A minibinder against AGR131Wp from Eremothecium

The starting design was a 92-residue minibinder whose four helices lay against a largely helical surface of the Eremothecium protein AGR131Wp. All structures and binding effects described here were computed, not measured.

Target sequence, possibly a single domain: MPGTVRLRAPAPKYPPRFSPRSPTPPHMDPPTALQYKLQLLLHINTLLIVRSAMMRPGHPQLDGLPPDQLEDLLRQYIRRVHSNLQCISAINQGNPRARPQIMDPPPLPPPLQHPQQDILPKLYVLLAKLFDVS

Starting binder: QNESSDILSELTEIFEDAINGGDFEEFFEKLAKLLRKNAKKVAKMQAEEEEDEGDDDDEAVIYAFQFRRFFEFLARVLSGDGDDPIDYLESL

Folding the sequences together gives this model.
């Protein structure tokens, strides 16, 4: 029976880029699903923090937003990063059923008001599919 | 013990302080300091995982690589390197 799982091509030097347009792989074994969850949570957190850094006072890309609106956006992004970090920590501590507490995407900042081109909502759709929220 | 777990714990505390009414300027300063402080440790973690040829555990290698990439990108963005970090990340 030629069932050895080690006949695959050599692993790439870097893991493949996580594609938000790909459907969730069906029939994925639990350790692989857990790694995709960690990869997705870290990727979402990278985007959330990059956008959070743009919301700092004096950052030129968000000129024209009232300071209280920037502060509200920033807090919504920070809450989501924290939610994801707690899930990552729980998974790393051996809880494979851990889920992020917040699973909806944050509001778009004004420079990204092209919803068809925004990757974050697409990543949150994938997050829901990986964590099977419904 | 597990160095990535310690770094995650410190990172989580910085975000929790900001959620609980912390100053955002202090938050970004603490975040940048944490990333710089641990950059060498994170780079070493990835290299040690890749040198373990006797263990073909793709999950450990994938996590270490993604954690290092997350850390290095955030350090670069918070330092102000790059012209437009949103466009750069959206292109990935």
């Amino acid at each position: 029976m030629p069932g050895t799982v080690r006949l695959r091509a050599p692993a790439p030097k870097y893991p493949p880029r996580f594609s938000p347009r790909s459907p969730t792989p069906p029939h994925m074994d639990p350790p692989t699903a857990l790694q995709y969850k960690l990869q997705l949570l870290l990727h979402i957190n990278t985007l959330l923090i990059v956008r959070s850094a743009m919301m700092r006072p004096g950052h030129p890309q968000l000129d024209g937003l009232p300071p209280d609106q920037l502060e509200d956006l920033l807090r919504q992004y920070i809450r989501r990063v924290h939610s994801n970090l707690q899930c990552i920590s729980a998974i790393n501590q051996g809880n494979p059923r851990a889920r992020p507490q917040i699973m909806d995407p944050p509001p778009l900042p004004p420079p990204l008001q092209h919803p068809q081109q925004d990757i974050l909502p697409k990543l949150y759709v994938l997050l829901a599919k990986l964590f099977d929220v419904s | 013990q597990n160095e990535s777990s310690d770094i995650l714990s410190e990172l989580t505390e910085i975000f929790e302080d900001a959620i609980n009414g912390g100053d955002f300027e202090e938050f970004f300063e603490k975040l940048a300091k944490l990333l710089r402080k641990n950059a060498k440790k994170v780079a070493k973690m990835q290299a040690e995982e890749e040198e373990d040829e006797g263990d073909d555990d793709d999950e450990a290698v994938i996590y270490a690589f993604q954690f290092r990439r997350f850390f290095e990108f955030l350090a670069r963005v918070l330092s102000g390197d790059g012209d437009d970090p949103i466009d750069y990340l959206e292109s990935l």

From binder helix 1, Phe15 reached into a patch formed by target Ile49, Ile78, Val81, His82 and Leu85. Helix 2 brought Phe24 and Phe27 against target Ile78, while Phe70 in helix 3 lay across target Leu42, Asn45, Thr46 and Ile49. Helix 4 covered target Leu47, Val50 and Met54.

Each trial modified the template, meaning the best design up to that point. Residues belong to the binder unless identified as the target's.

1. Asp84Ser changed a loop residue with no stable target contact, and Ile86Val shortened a helix 4 side chain resting on target Met54. It would seem that the pair left predicted affinity where it was, and neither was kept. Val86 still reached target Met54 in a shifted pose, suggesting that the missing methyl group mattered little.

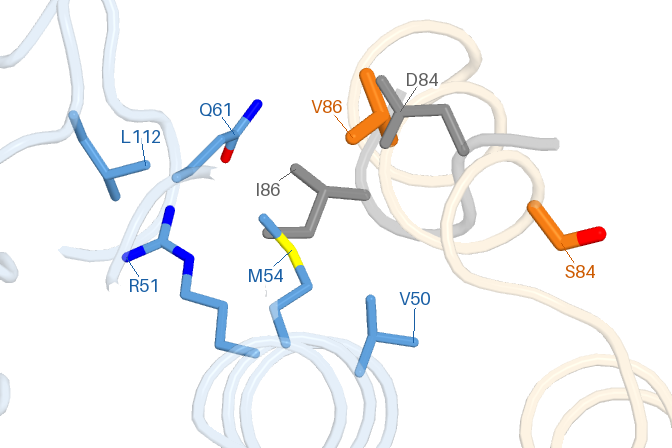
Ile86Val and Asp84Ser near target Val50, Arg51 and Met54, with old side chains gray, new ones orange and target residues blue. Only one of the repeated predictions is pictured each time, with dashes for its possible hydrogen bonds; the description keeps to bonds found in a majority of the models.

2. Let's talk about Phe65Ile and Gln66Asn in helix 3, where Phe65 had no regular partner and Gln66 lay against target Gln39. Together they did not change predicted binding. Ile65 remained free of the target and Asn66 preserved the contact, so the shorter amide probably did much the same job.

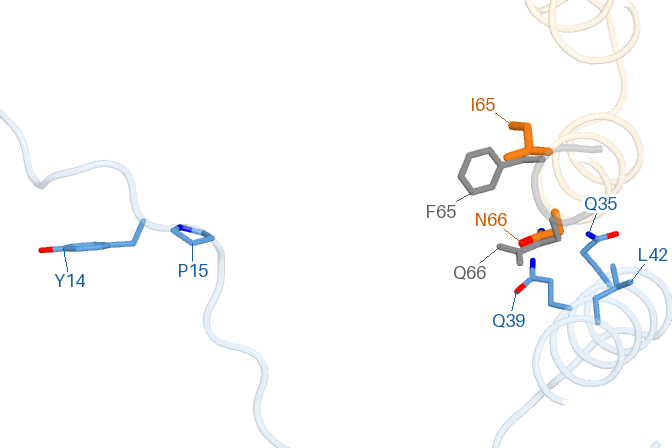
Gln66Asn and Phe65Ile with target Tyr14, Gln35 and Gln39.

3. Ile19Ala trimmed a helix 1 residue touching target Ile78, Arg79 and His82, while Phe27Met replaced a helix 2 ring on target Ile78. This binder was predicted to outbind the template and took its place. Both residues kept their partners, and backbone hydrogen bonds appeared from Ala19 to target Arg79 and from Gly22 to target Arg75. Less bulk may have let the backbone settle closer, although neither substitution was tested alone.

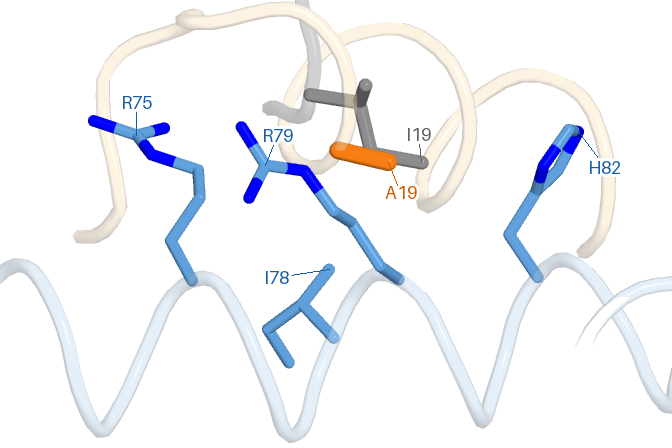
Ile19Ala with target Arg75, Ile78, Arg79 and His82.

4. Glu50Thr altered a helix 2 residue that grazed target Lys13, and Phe73Leu a helix 3 residue lying on target Thr46 and Val50. Modelled affinity appeared to stay where it was. Thr50 made no lasting contact and Leu73 retained only target Thr46, which suggested that the full reach of the ring was dispensable.

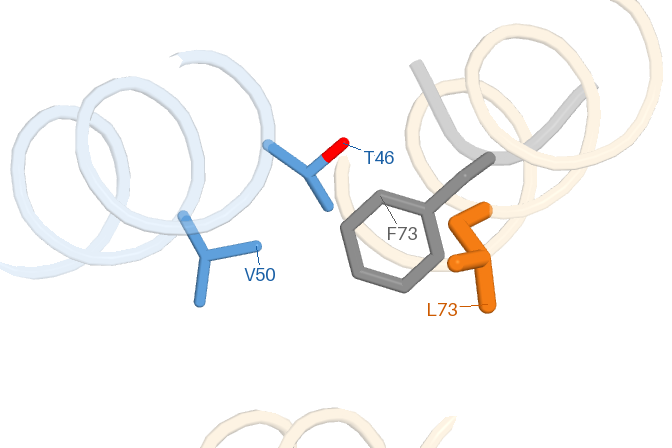
Phe73Leu beside target Thr46 and Val50.

5. Consider Glu25Lys and Leu92Asn. Glu25 in helix 2 formed a salt bridge with target Arg56, and the terminal Leu92 had a backbone hydrogen bond to target Arg17. The substitutions made no difference to computed binding. Both interactions disappeared, but polar contacts near solvent compete with water and may have been worth little.

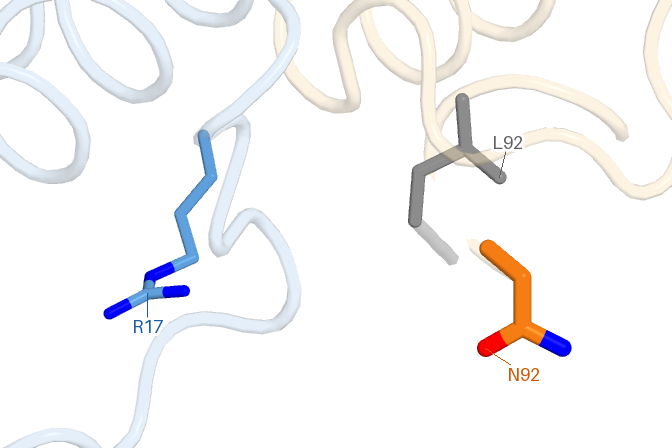
Leu92Asn near target Arg17.

6. Phe15Ile replaced the helix 1 ring seated among target Ile49, Ile78, Val81, His82 and Leu85, and Phe28Tyr added a hydroxyl beside target Ser52, Ala53 and Arg56. The resulting binder matched the template in the predictions. Ile15 lost both target isoleucines, whereas Tyr28 hydrogen-bonded to target Ser52 and the backbone of target Ser52 and Ala53. A polar gain might have offset a packing loss, or both could have been small.

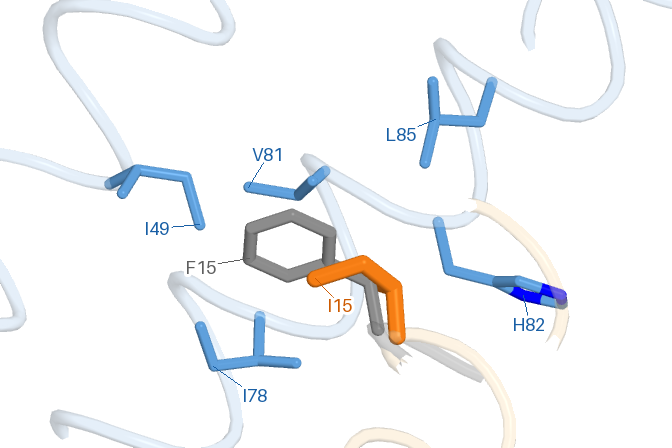
Phe15Ile among target Ile49, Ile78, Val81, His82 and Leu85.

7. Leu92Ile moved the branch point of the terminal residue, which had the backbone hydrogen bond to target Arg17. This seemed to leave predicted affinity unchanged. Ile92 only brushed that arginine, again implying that the bond contributed little.

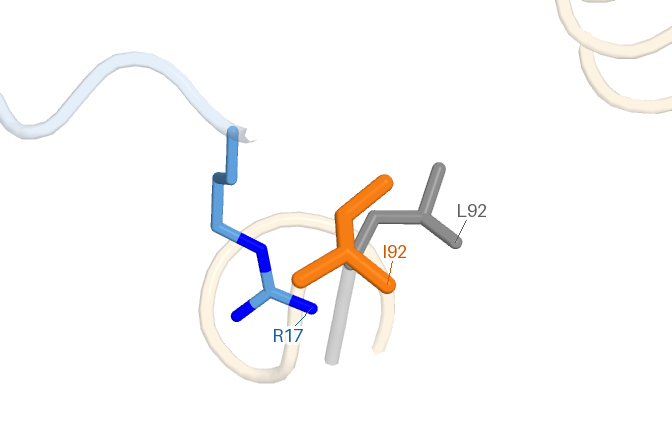
Leu92Ile near target Arg17.

8. Take Gly21Glu, in a loop skimming target Arg75, and Glu50Gly, at the fringe of target Lys13. The pair neither helped nor hurt modelled binding. Neither new residue held a target contact, and the binder adopted a different pose. The marginal contacts involved did not explain that rearrangement.

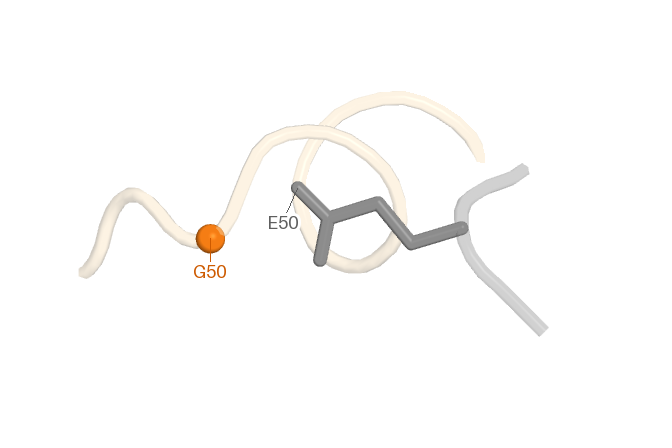
Glu50Gly, with the old binder overlaid on the new pose and no target residue near enough to draw.

9. Leu8Ser put a small polar group where helix 1 leaned on target Ile88 and Ser89. The variant was predicted to bind about as well as the template. Ser8 made only glancing contacts with target Leu85, Ile88, Ser89 and Asn92, so this end of the helix apparently did not depend on the leucine.

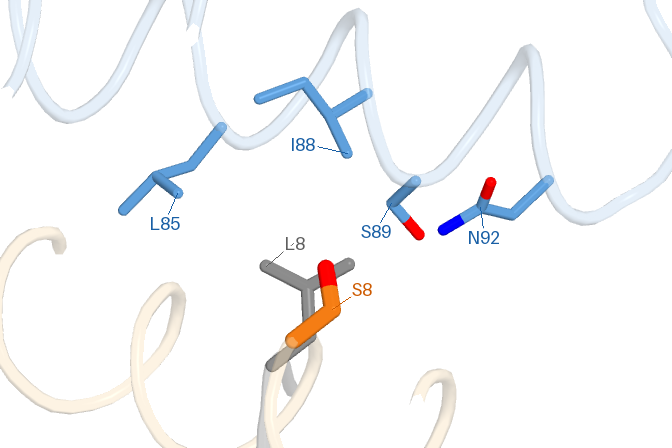
Leu8Ser with target Leu85, Ile88, Ser89 and Asn92.

10. Gln66Asn, next to target Gln39, was now paired with Ile86Tyr, over target Met54. Expected affinity stayed about where it was. Both contacts survived, suggesting that the flexible target methionine could accommodate a ring as well as a branched side chain.

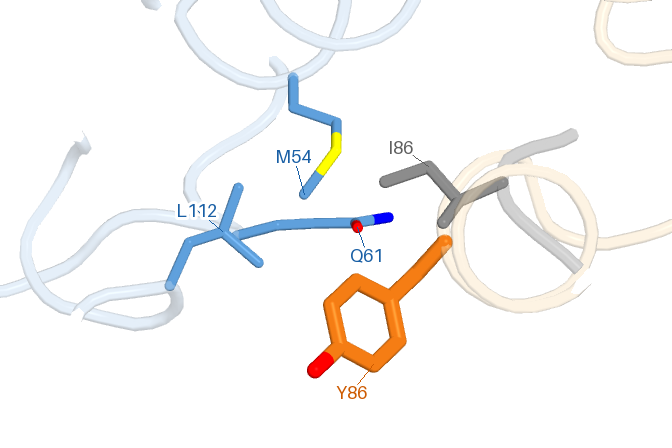
Ile86Tyr with target Met54, Gln61 and Leu112, the old binder overlaid on the new pose.

11. Let's turn to Ala18Leu and Ile86Gly. Ala18 in helix 1 made a backbone hydrogen bond to target Arg75, and Ile86 covered target Met54. The pair hurt predicted binding severely and was discarded. In a different pose, Leu18 kept the bond and reached target Ile78, while Gly86 lost touch with the target. Glycine may have removed useful packing and loosened helix 4, or leucine may have crowded helix 1; the trial could not separate these effects.

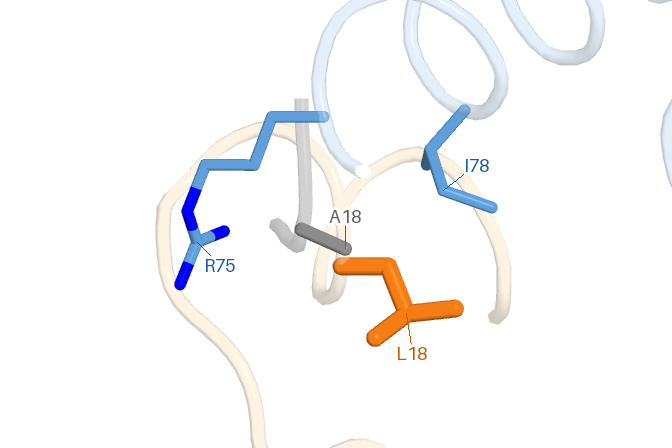
Ala18Leu beside target Arg75 and Ile78.

12. Ile62Asn changed a helix 3 contact with target Pro15 and Gln35, and Pro85Ile a helix 4 contact with target Val50. This binder came out level with the template in computed affinity. Asn62 disengaged, while Ile85 met target Tyr36 and Gln39, making a backbone hydrogen bond to the latter. The shifted pose seemingly traded one set of contacts for a comparable one.

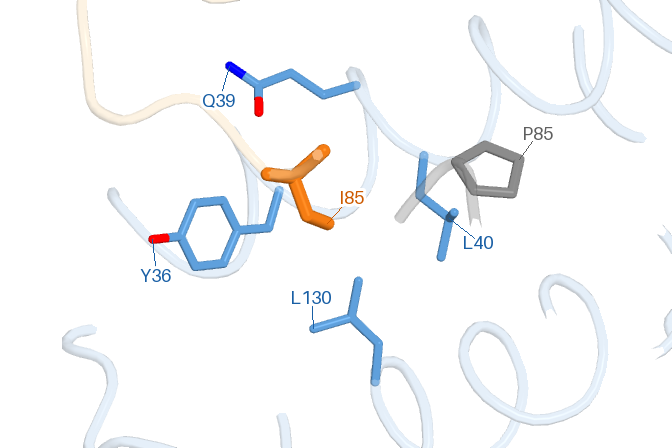
Pro85Ile with target Tyr36, Gln39 and Leu40, the old binder superposed on the new pose.

13. Phe73Trp enlarged the ring on target Thr46 and Val50, and Leu92Met replaced the residue bonded to target Arg17. It would seem that predicted affinity was unaffected. The binder sat differently, with Trp73 off the target and Met92 against target Val133. These contacts did not make clear why the two poses fared alike.

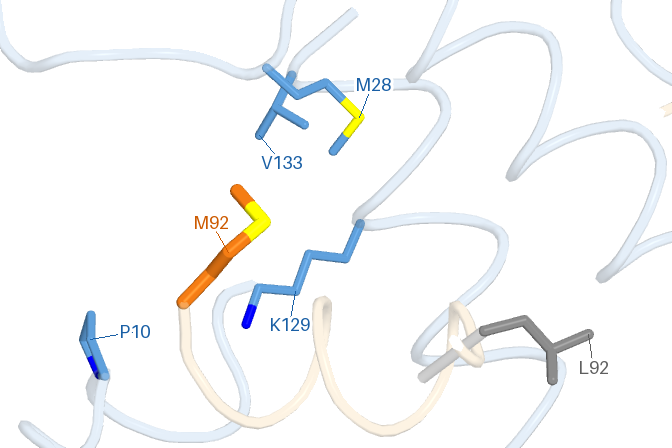
Leu92Met with target Lys129 and Val133, the old binder overlaid on the new pose.

14. Now consider Phe67Leu, at a helix 3 position that had only brushed target Leu42. It helped predicted binding and was carried into the template. Leu67 settled on target Ile49 and Val50 as the pose shifted, Phe71 picked up target Leu42, and Leu11 regained target Leu85, although Ile62 and Phe65 lost contacts. This lone substitution earned the credit, probably because the smaller aliphatic side chain let helix 3 fit the hydrophobic surface better.

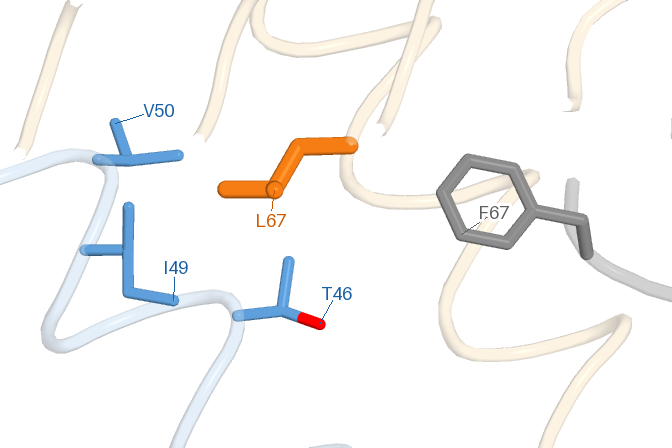
Phe67Leu with target Thr46, Ile49 and Val50, the old binder superposed on the new pose.

15. Leu11Asn introduced an amide where helix 1 rested on target Leu85, and Leu92Phe changed the terminus, which now grazed target Lys129. This binder was predicted to underperform the template by a wide margin and was dropped. In a different pose, Asn11 scarcely reached target Leu85 and Phe92 skimmed target Thr46. Since position 92 had tolerated other residues, lost hydrophobic packing at position 11 was the likelier cause, though it was not isolated.

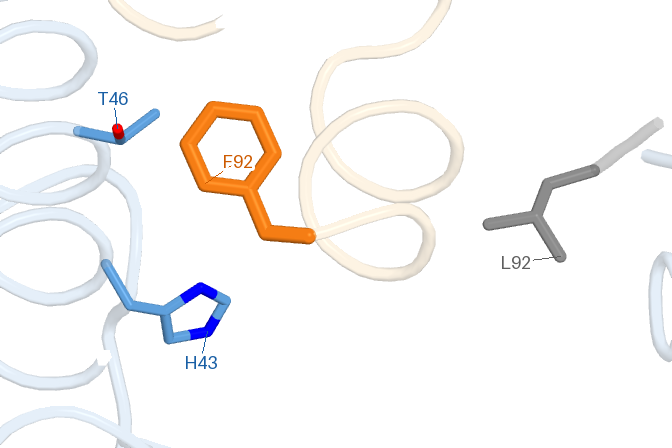
Leu92Phe near target His43 and Thr46, the old binder overlaid on the new pose.

16. Arg68Leu removed a helix 3 charge lightly touching target Thr46, and Ile86Leu altered a residue now lying on target His43 and Leu123. Modelled affinity appeared no different. Leu68 made fuller contact with target Thr46, while Leu86 kept only target His43, so small gains and losses may have cancelled.

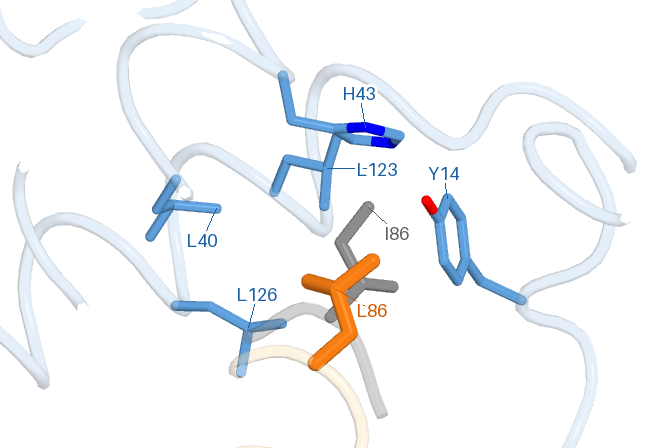
Ile86Leu with target His43, Leu123 and Leu126.

17. Let's look at Ala19Asp, against target Arg79 and His82, and Glu25Tyr, at the salt bridge to target Arg56. They did not change predicted binding. Asp19 kept both neighbors and hydrogen-bonded to target His82, whereas Tyr25 found no stable partner. As in trial 5, the salt bridge looked expendable, although the new bond could have compensated.

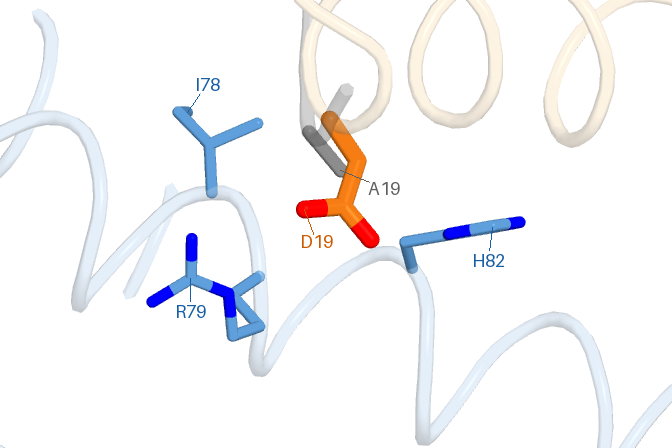
Ala19Asp beside target Ile78, Arg79 and His82.

18. Tyr63Arg and Val77Leu changed two helix 3 residues that had no persistent target contact in this template. The binder with both was predicted to outbind the template and replaced it. Arg63 lay against target Leu38, Leu77 reached target Ile49 and Val50, and Gln66 hydrogen-bonded to the backbone of target Gln35. Leu67 gave up target Ile49 in the shift. Leucine's extra reach and arginine's long aliphatic stem plausibly improved packing at both ends of the helix, but their shares remained unresolved.

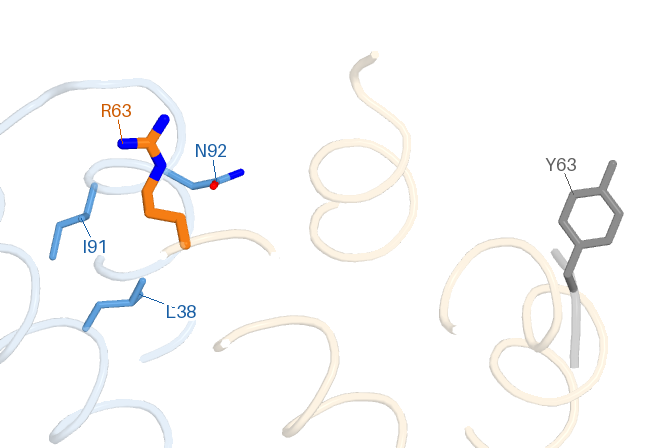
Tyr63Arg with target Leu38, Ile91 and Asn92, the old binder superposed on the new pose.

19. Glu16Gly removed a helix 1 side chain lying against target His82. It seemed to leave computed affinity where it was, so the template stood. Gly16 kept only a trace of that contact, which was presumably peripheral.

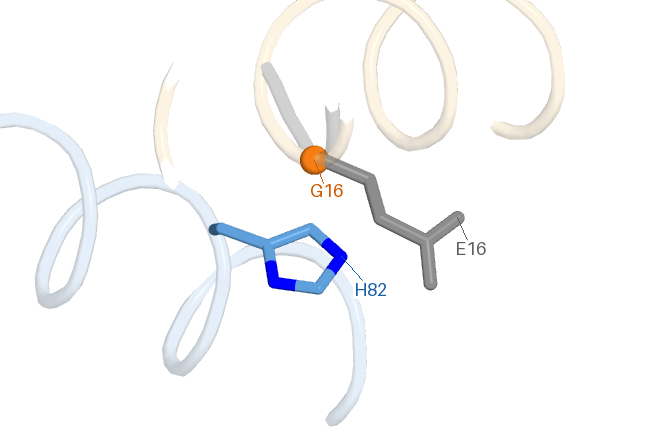
Glu16Gly beside target His82.

The best design came from trial 18 and carried Ile19Ala, Phe27Met, Tyr63Arg, Phe67Leu and Val77Leu. Its predicted binding was far better than that of the starting design, and its interface was modelled with confidence.

Final binder: QNESSDILSELTEIFEDAANGGDFEEMFEKLAKLLRKNAKKVAKMQAEEEEDEGDDDDEAVIRAFQLRRFFEFLARLLSGDGDDPIDYLESL

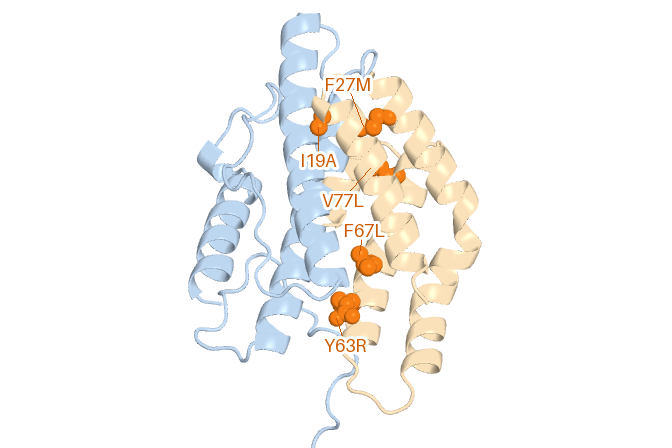
The final complex, with the target pale blue, the binder pale orange and side chains that differ from the start as orange spheres.

Overall, the predictions favored hydrophobic coverage of two target stretches, Leu38 to Met54 and Leu74 to Ile88. On the first, they favored leucines at binder positions 67 and 77, which ended on target Leu42 and on target Ile49 and Val50 respectively, together with Arg63 over target Leu38. Phe70, Leu74 and helix 4 extended that packing. On the second, Leu11, Phe15 and Phe24 supplied nonpolar contacts, and the favored combination was a small residue at 19 with a flexible methionine at 27, near backbone hydrogen bonds to target Arg75. Phe24, Phe70 and Leu74 were never varied, so their importance was inferred from contacts alone.

Changes around the salt bridge at position 25, and added side-chain hydrogen bonds at 19 or 28, brought no predicted gain in the pairs tried. The combinations to avoid were Ala18Leu with Ile86Gly and Leu11Asn with Leu92Phe. Each stripped away a hydrophobic contact while adding bulk elsewhere, so the predictions favored keeping a nonpolar side chain at both 11 and 86 and, tentatively, a small one at 18.